# Reshaping a nanobody's interface with a PCP reductase family protein

The target is a PCP reductase family protein from an Omnitrophica bacterium, or possibly one domain of it: MTDSPKVNADFPWDSDAAAKFQEMLRRMPVFARPMAERPVARKAEQLAVAGGQSAVSVRYLIDAFFEVTPFGFHGPMMTDMEAVGLDYRSFGHPRDYTRG

The starting binder is a nanobody: DVQLVESGGGLVQPGGSLRLSCAYSGSISSYTVMDWYRQAPGKERELVAGIWRYEDEYADSTNYADSVKGRFTISRDSAKNTVYLQMNSLKPEDTAVYYCNAAAYGADGFYRYWGQGTQVTVSS

Co-folded model of the target and the binder:
């Protein structure tokens, strides 16, 4: 059979970070979810690794969303975060995103 | 391509009101965030208000910058392809060029479109 390239093992996620990520995606249109899901997940894992962590916590999920999400969607993103209980303000992200 | 045309700006005294309109034309994807931004002289462009509709919902969702919350109201008339910004209790610090913006996730990417702006001047 094919000797495929090594697939990276799934990087672990805190259960609450994983659950809130899925809640965020569910609020997006179905056709748009793949354009967010992989890039946000990859960024969150990259940030967690860079921070010396062995799993993705809520902090890194939030930071990844802010980094990956196109600026024109920061309004809905922040509104969704508030709705699902992602407290982005406690991690240094202001509500008034004027530095875009 | 999408074209956006703002109108309704002008000169108004503090405490006054204005309603801005953003007429849009062209092909808009099924999920679009319509925003108002503003840019005062010497400052960066800042988000003022946004309006969008989640898939499977019939009602619009909105958000506002803290500096305008309670004074400005964004709304949409989809039949007229127009987004509005009702600005009440205007202050000199609201003086800026106001821009309409459309941001959309399409099936194959992300798109963003800007209008040319309309001037709002709040002065006694």

The site is largely helical. It centres on the target's Pro70 to Asp80, where Phe71 and Phe73 offer aromatic rings and Gly72 and Gly75 leave the backbone accessible. The target's mostly nonpolar Pro29 to Met35 stretch and its loop around Asp96 also take part. The nanobody meets them with its three binding loops, CDR1 to CDR3, and its framework.

Every effect on binding described here, like every structure, is computed rather than measured. Numbering runs sequentially along each chain, and each round makes one swap in the nanobody, starting from the best design so far.

## 1. What does aspartate in place of Arg112 do?

The modelled interface improves, and the swap is kept. This CDR3 arginine only brushes the target's Phe71 and Gly72, and aspartate holds no steady contact. The gains appear elsewhere: nanobody Tyr37 hydrogen-bonds to the backbone of target Phe71, and nanobody Asp66 forms a salt bridge with target Arg89. Aspartate may let the framework settle more favorably.

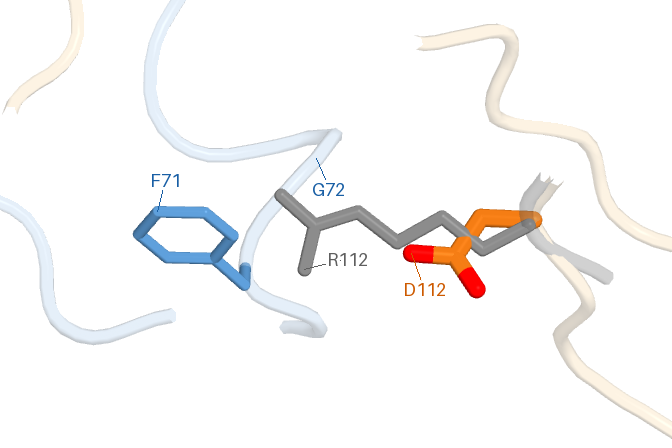
Aspartate (orange) in place of Arg112 (gray), with the target's Phe71 and Gly72 in blue. In every panel, a dashed line is a polar contact in that particular model; the discussion ignores those that don't recur across predictions.

## 2. How does serine in place of Val33 fare?

It comes out far behind in the prediction. In CDR1, valine rests against the target's Phe73 and Pro76, whereas the serine variant cannot be placed with confidence. A small hydroxyl group is probably a poor substitute for hydrocarbon against those rings.

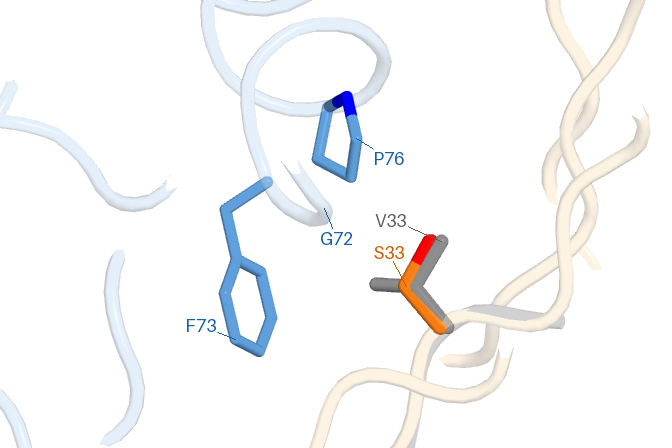
Serine in place of Val33, with target Gly72, Phe73 and Pro76.

## 3. And aspartate in place of Val33?

This variant is predicted to bind much more weakly, and it too lacks a reliable pose. Burying a charge against the target's Phe73 and Pro76 would mean shedding water with little in return. Both swaps suggest a need for nonpolar contact here.

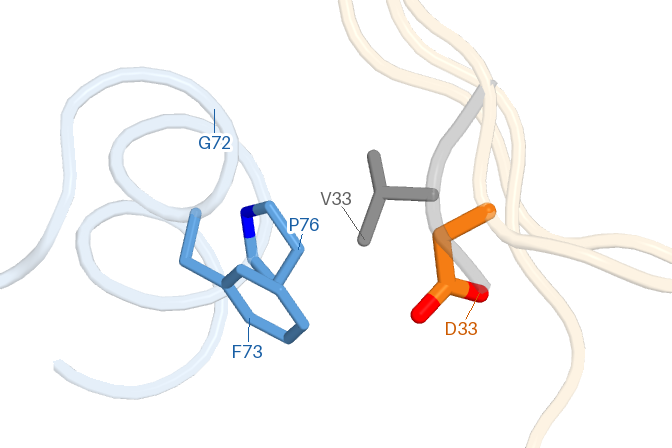
Aspartate in place of Val33, laid onto the earlier design's pose, with target Gly72, Phe73 and Pro76.

## 4. What happens with arginine in place of Tyr105?

The modelled interface deteriorates. This CDR3 tyrosine lies against the target's Phe31, Ala32, Met35, Pro70 and Phe73, all nonpolar. With arginine, no convincing arrangement emerges, perhaps because its charge finds no partner in that patch.

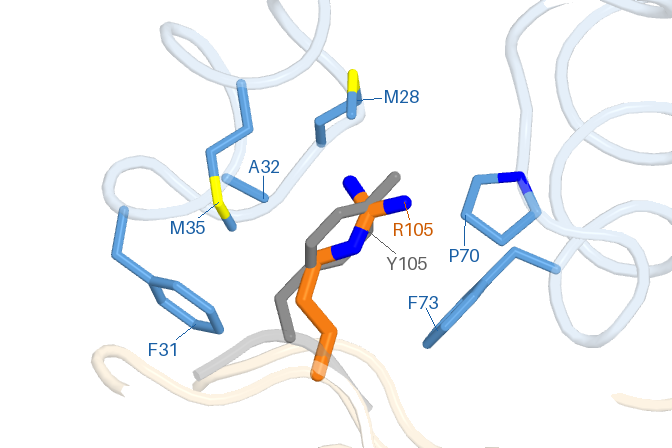
Arginine in place of Tyr105, with target Phe31, Ala32, Met35, Pro70 and Phe73.

## 5. What about methionine in place of Tyr105?

The prediction is about level, so tyrosine stays. Methionine retains the target's Ala32, Met35 and Phe73 but lets go of Phe31 and Pro70. Nanobody Leu47 gains contact with target Tyr97, while nanobody Tyr37 loses its hydrogen bond. A flexible hydrophobic chain seems able to do much of the ring's work.

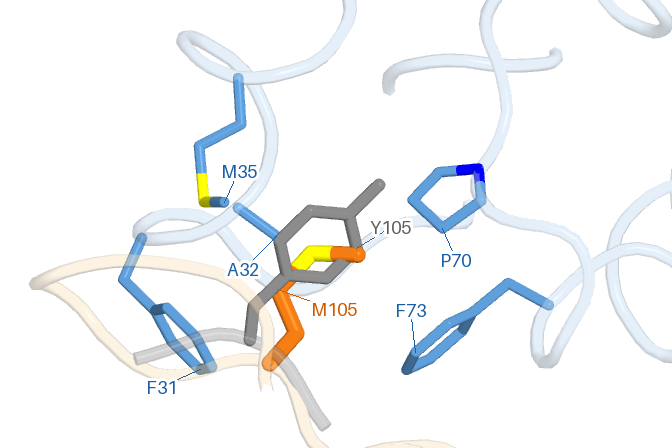
Methionine in place of Tyr105, with target Phe31, Ala32, Met35, Pro70 and Phe73.

## 6. How does methionine in place of Phe110 compare?

It is predicted to bind more tightly and joins Asp112 in the best design so far. This CDR3 position keeps its contacts with the target's Pro70 and Phe73 and now reaches Met35 and Ala36, plausibly because methionine bends where a ring cannot.

Its neighbors adjust too. Nanobody Tyr105 meets target Pro29, and nanobody Asp112 hydrogen-bonds to the backbone of target Gly72, although nanobody Tyr31 loses touch with target Phe73.

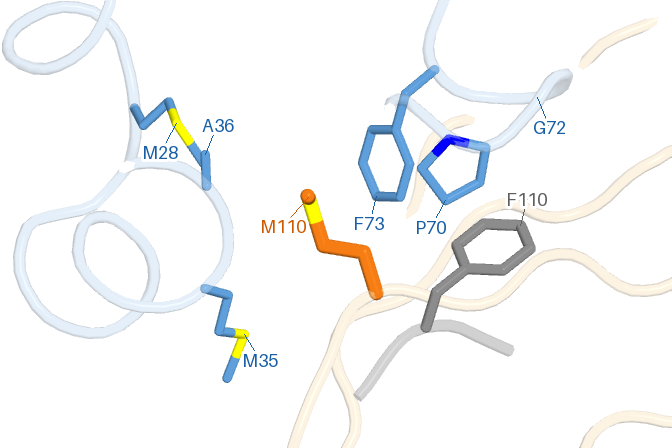
Methionine in place of Phe110, with target Met35, Ala36, Pro70 and Phe73.

## 7. What follows from asparagine in place of Tyr105?

The design comes out far behind in the prediction. Tyrosine now covers the target's Pro29, Phe31, Ala32, Met35 and Phe73, while asparagine leaves the nanobody's placement uncertain. It is probably too short and polar for so broad a hydrophobic surface.

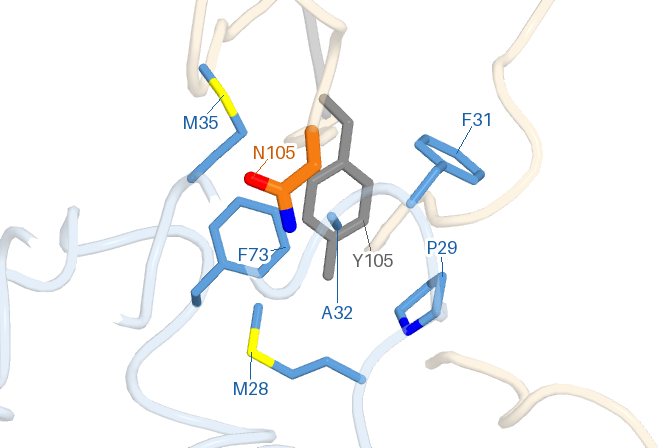
Asparagine in place of Tyr105, with target Pro29, Phe31, Ala32, Met35 and Phe73.

## 8. What does threonine in place of Tyr111 do?

Predicted binding is essentially unchanged, and the swap is not kept. Either side chain at this CDR3 position only grazes the target's Pro70 and Phe73, so the ring appears to contribute little directly.

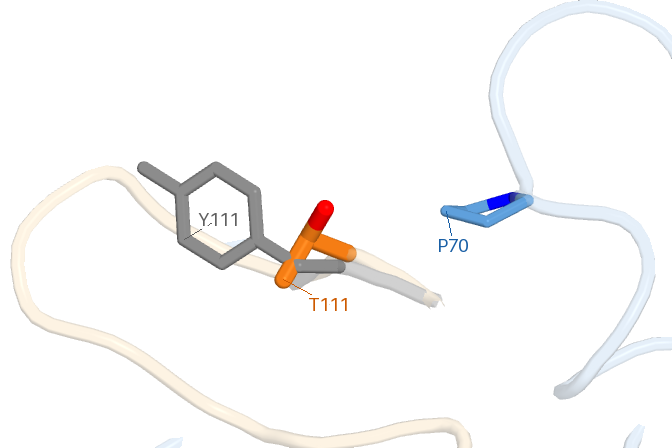
Threonine in place of Tyr111, with target Pro70.

## 9. How does lysine in place of Tyr31 fare?

The modelled interface deteriorates sharply. This CDR1 tyrosine leans on the target's Pro29 and Phe31, and lysine keeps only Phe31. Aromatic faces pair well with proline rings, so trading that contact for a charge beside a nonpolar patch may explain the drop.

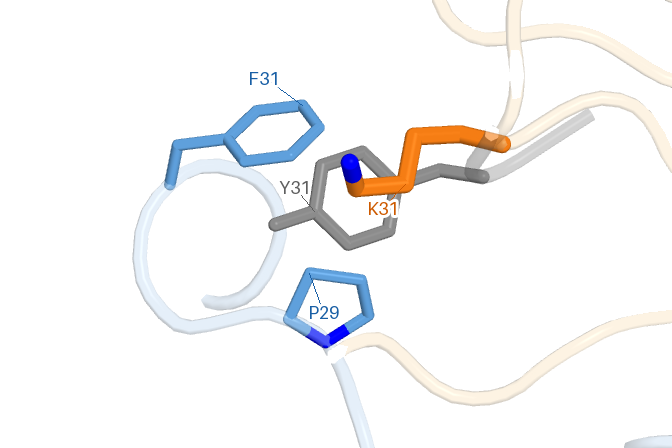
Lysine in place of Tyr31, with target Pro29 and Phe31.

## 10. Where does histidine in place of Tyr105 lead?

The variant is predicted to bind more weakly. Histidine still meets the target's Phe31, Ala32 and Phe73 but misses Pro29 and Met35. Since methionine holds level in round 5 and this smaller, more polar ring does not, hydrophobic bulk seems to matter more than aromaticity.

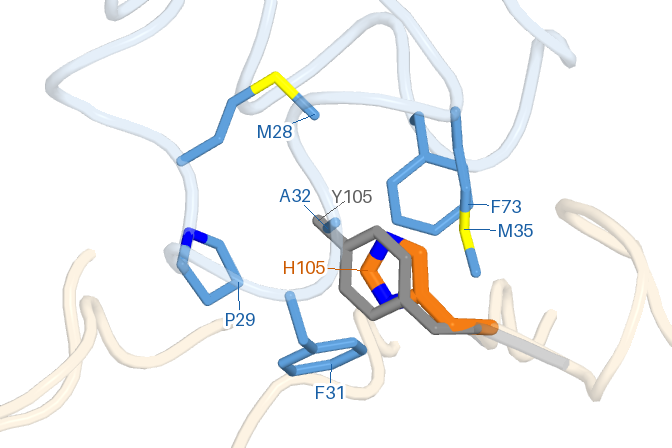
Histidine in place of Tyr105, with target Pro29, Phe31, Ala32, Met35 and Phe73.

## 11. What about arginine in place of Tyr111?

It comes out behind in the prediction. Tyrosine's glancing contacts give way to no steady contact at all. Nanobody Met110 also loses target Met35, and nanobody Asp112 loses its bond to target Gly72. Because threonine is tolerated here, the cost probably comes from arginine disturbing its neighbors.

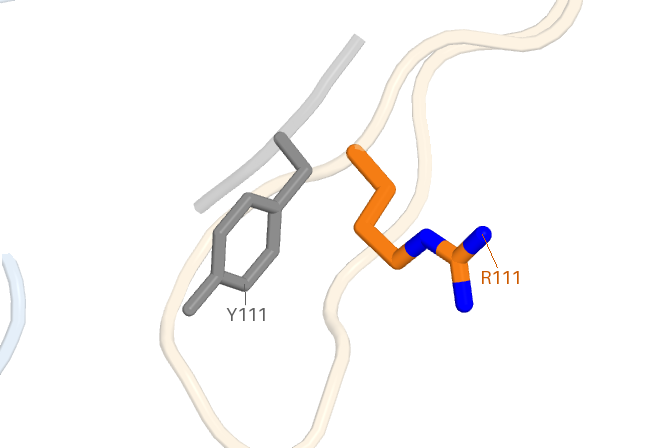
Arginine in place of Tyr111, with no target residue close enough to draw.

## 12. What happens with leucine in place of Tyr54?

Much weaker binding is predicted. This CDR2 tyrosine both presses against and hydrogen-bonds to the target's Asp80, and the leucine variant has no dependable pose. Leucine's side chain cannot donate a hydrogen bond, a likely handicap beside a carboxylate, though losing the ring may matter too.

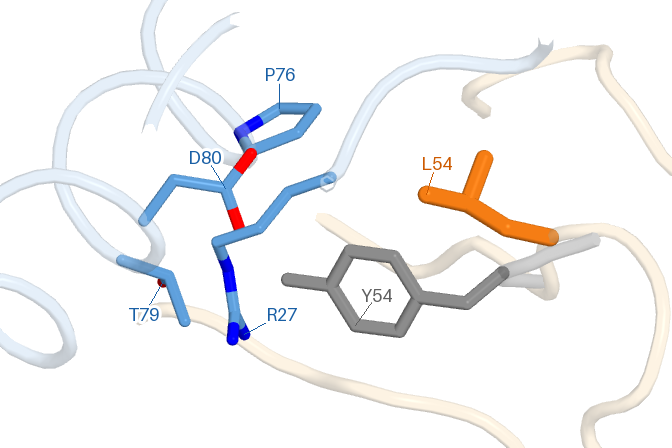
Leucine in place of Tyr54, with target Arg27, Pro76, Thr79 and Asp80.

## 13. What follows from valine in place of Ala104?

The design comes out ahead in the prediction, and the swap is carried forward. Both residues only skim the target's Phe73 from CDR3, but nanobody Asp112 now fits against target Gly72. The direct contacts do not explain the gain; branched valine might steady the loop.

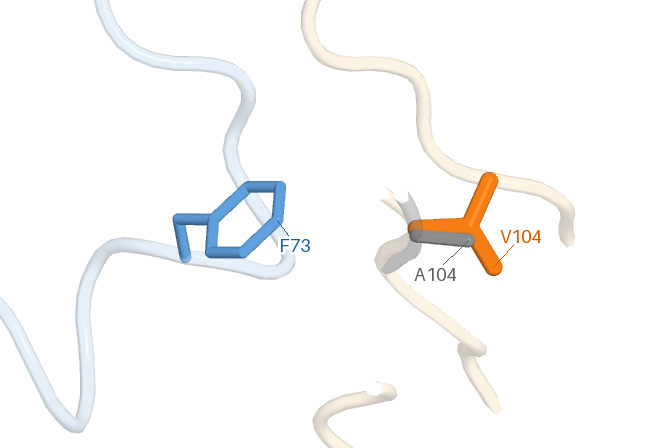
Valine in place of Ala104, with target Phe73.

## 14. How does arginine in place of Asn101 compare?

The modelled interface deteriorates severely. Asparagine, at the base of CDR3, makes only faint contact with the target's Gly72, yet the arginine variant cannot be confidently positioned. There may be little room here for a long side chain.

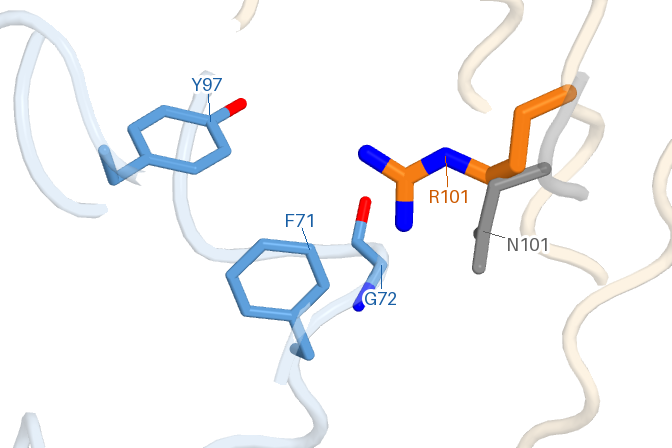
Arginine in place of Asn101, with target Phe71, Gly72 and Tyr97.

## 15. What does arginine in place of Tyr105 do with Met110 and Val104 present?

It comes out far behind in the prediction. As in round 4, tyrosine's broad contact around the target's Phe31, Met35 and Phe73 gives way to an uncertain pose. The altered loop apparently makes that patch no more welcoming to a charge.

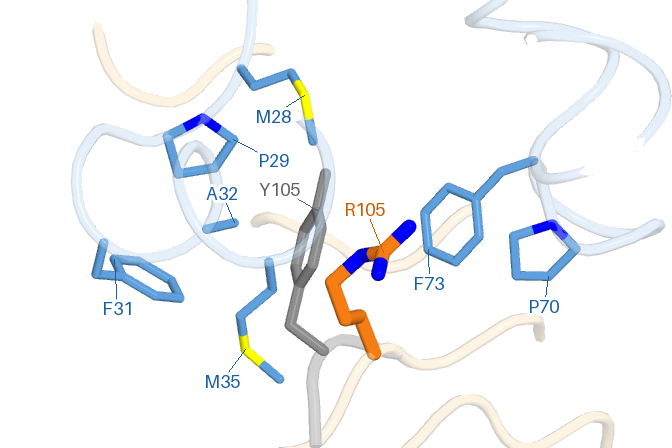
Arginine in place of Tyr105, with target Pro29, Phe31, Ala32, Met35, Pro70 and Phe73.

## 16. And glutamine in place of Asn101?

The nanobody is predicted to bind much more weakly. Glutamine brushes the target's Gly72 just as asparagine does, but nanobody Asp35, Trp52 and Met110 lose contact with target Gly72, Gly75 and Ala36, respectively. The amide is unchanged, so extra length, shared with arginine, is the likely trouble.

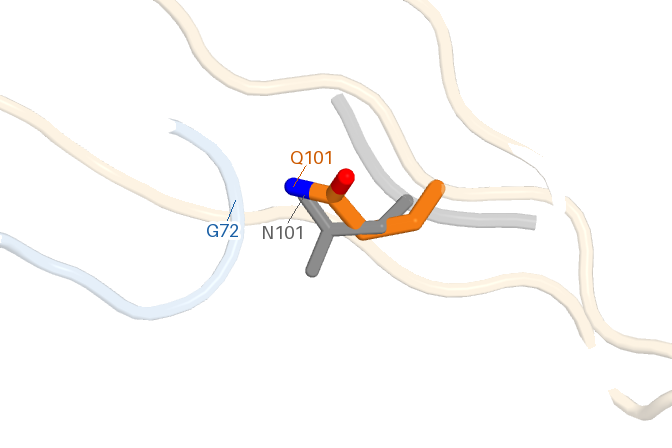
Glutamine in place of Asn101, with target Gly72.

## 17. Where does aspartate in place of Trp52 lead?

The modelled interface deteriorates greatly. This CDR2 tryptophan spreads over the target's Gly75, Pro76 and Thr79, and with aspartate no trustworthy placement remains. Glycine lets a flat ring approach a helix closely, a fit that a small charged group presumably cannot reproduce.

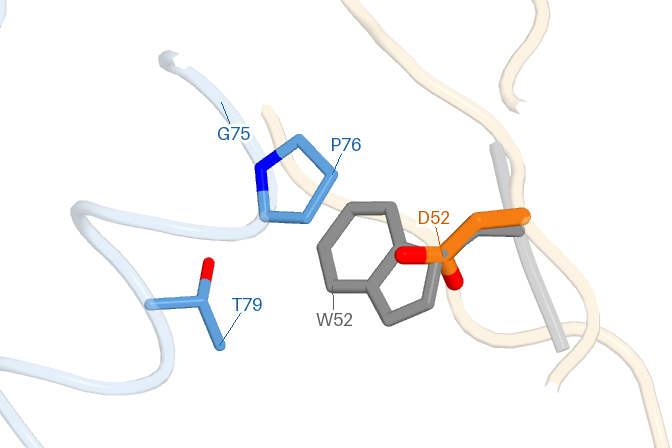
Aspartate in place of Trp52, with target Gly75, Pro76 and Thr79.

## 18. How does aspartate in place of Glu55 fare?

It lands far behind in the prediction. From CDR2, glutamate touches the target's Pro29 and hydrogen-bonds to the backbone of its Val30. Aspartate sustains neither contact, and nanobody Tyr54 loses a hydrogen bond to target Arg27. The charge is the same but the chain is one carbon shorter, which points to reach.

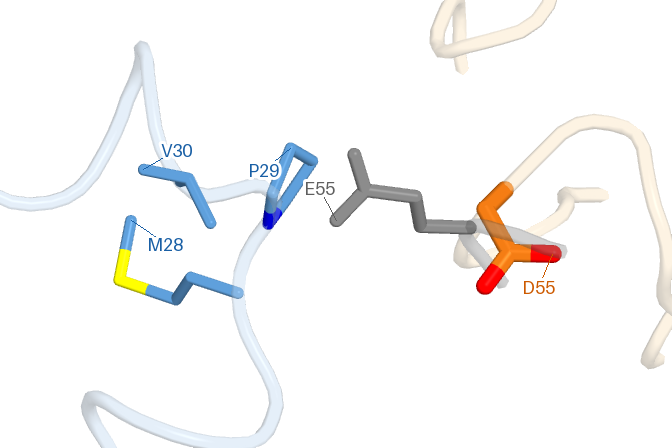
Aspartate in place of Glu55, with target Met28, Pro29 and Val30.

## 19. What happens with histidine in place of Asp112?

This variant is predicted to bind far more weakly. By now aspartate nestles against the target's Pro70 and Gly72 and hydrogen-bonds to the backbone of its Phe71 and Gly72. Histidine touches target Pro70 and Phe71 but keeps only the bond to Gly72.

Nanobody Asp35 also loses contact with target Gly72, while nanobody Tyr37 and Tyr54 lose their bonds to target Phe71 and Arg27, respectively. A compact carboxylate seems to suit this backbone better than bulkier histidine or the original arginine.

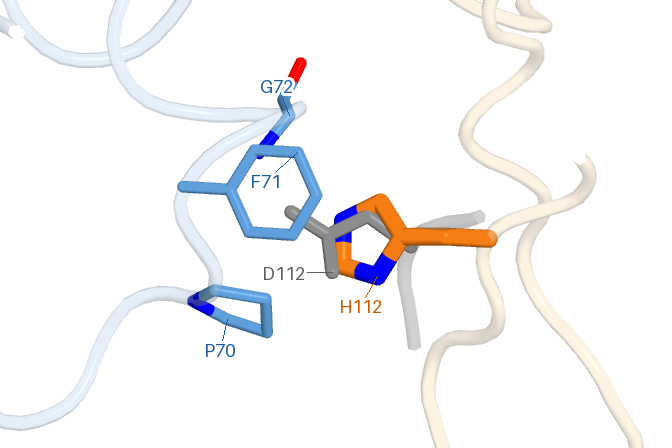
Histidine in place of Asp112, with target Pro70, Phe71 and Gly72.

## What this target wants from a binder

The best design overall carries Val104, Met110 and Asp112. It is predicted to bind much more tightly than the starting nanobody, with moderate confidence in its modelled interface.

Its sequence is: DVQLVESGGGLVQPGGSLRLSCAYSGSISSYTVMDWYRQAPGKERELVAGIWRYEDEYADSTNYADSVKGRFTISRDSAKNTVYLQMNSLKPEDTAVYYCNAAVYGADGMYDYWGQGTQVTVSS

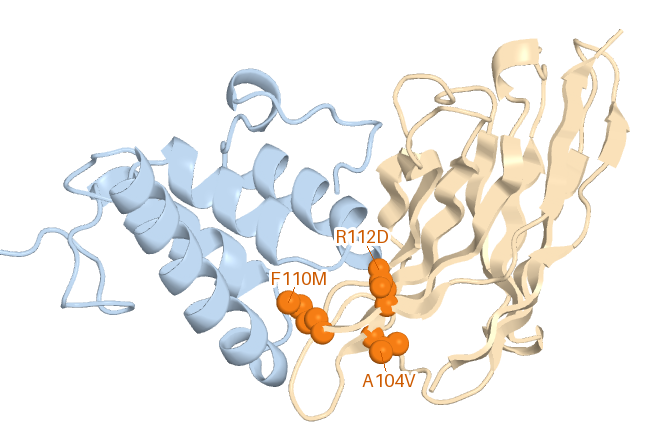
The final complex, with the target pale blue, the nanobody pale orange and the side chains that differ from the start as orange spheres.

The predictions favor hydrophobic cover for the target's Phe73 and the nonpolar surface around it. On the nanobody, that means tyrosine at 31, valine at 33, tyrosine or methionine at 105 and flexible methionine at 110, with the broad ring of Trp52 against the target's Gly75 and Pro76.

Around this core, they favor polar groups with a precise reach: nanobody Tyr54 for target Arg27 and Asp80, nanobody Glu55 for the backbone of target Val30, and nanobody Asp112 for the backbone of target Phe71 and Gly72. Nanobody positions with little direct contact matter too, with short asparagine preferred at 101 and valine at 104.

The swaps to avoid, by these predictions, put charged or small polar residues into the hydrophobic contacts, or leucine at 54 and arginine at 111. They also include lengthening Asn101, shortening Glu55 and enlarging Asp112, since even a swap that looks conservative can carry a large predicted cost.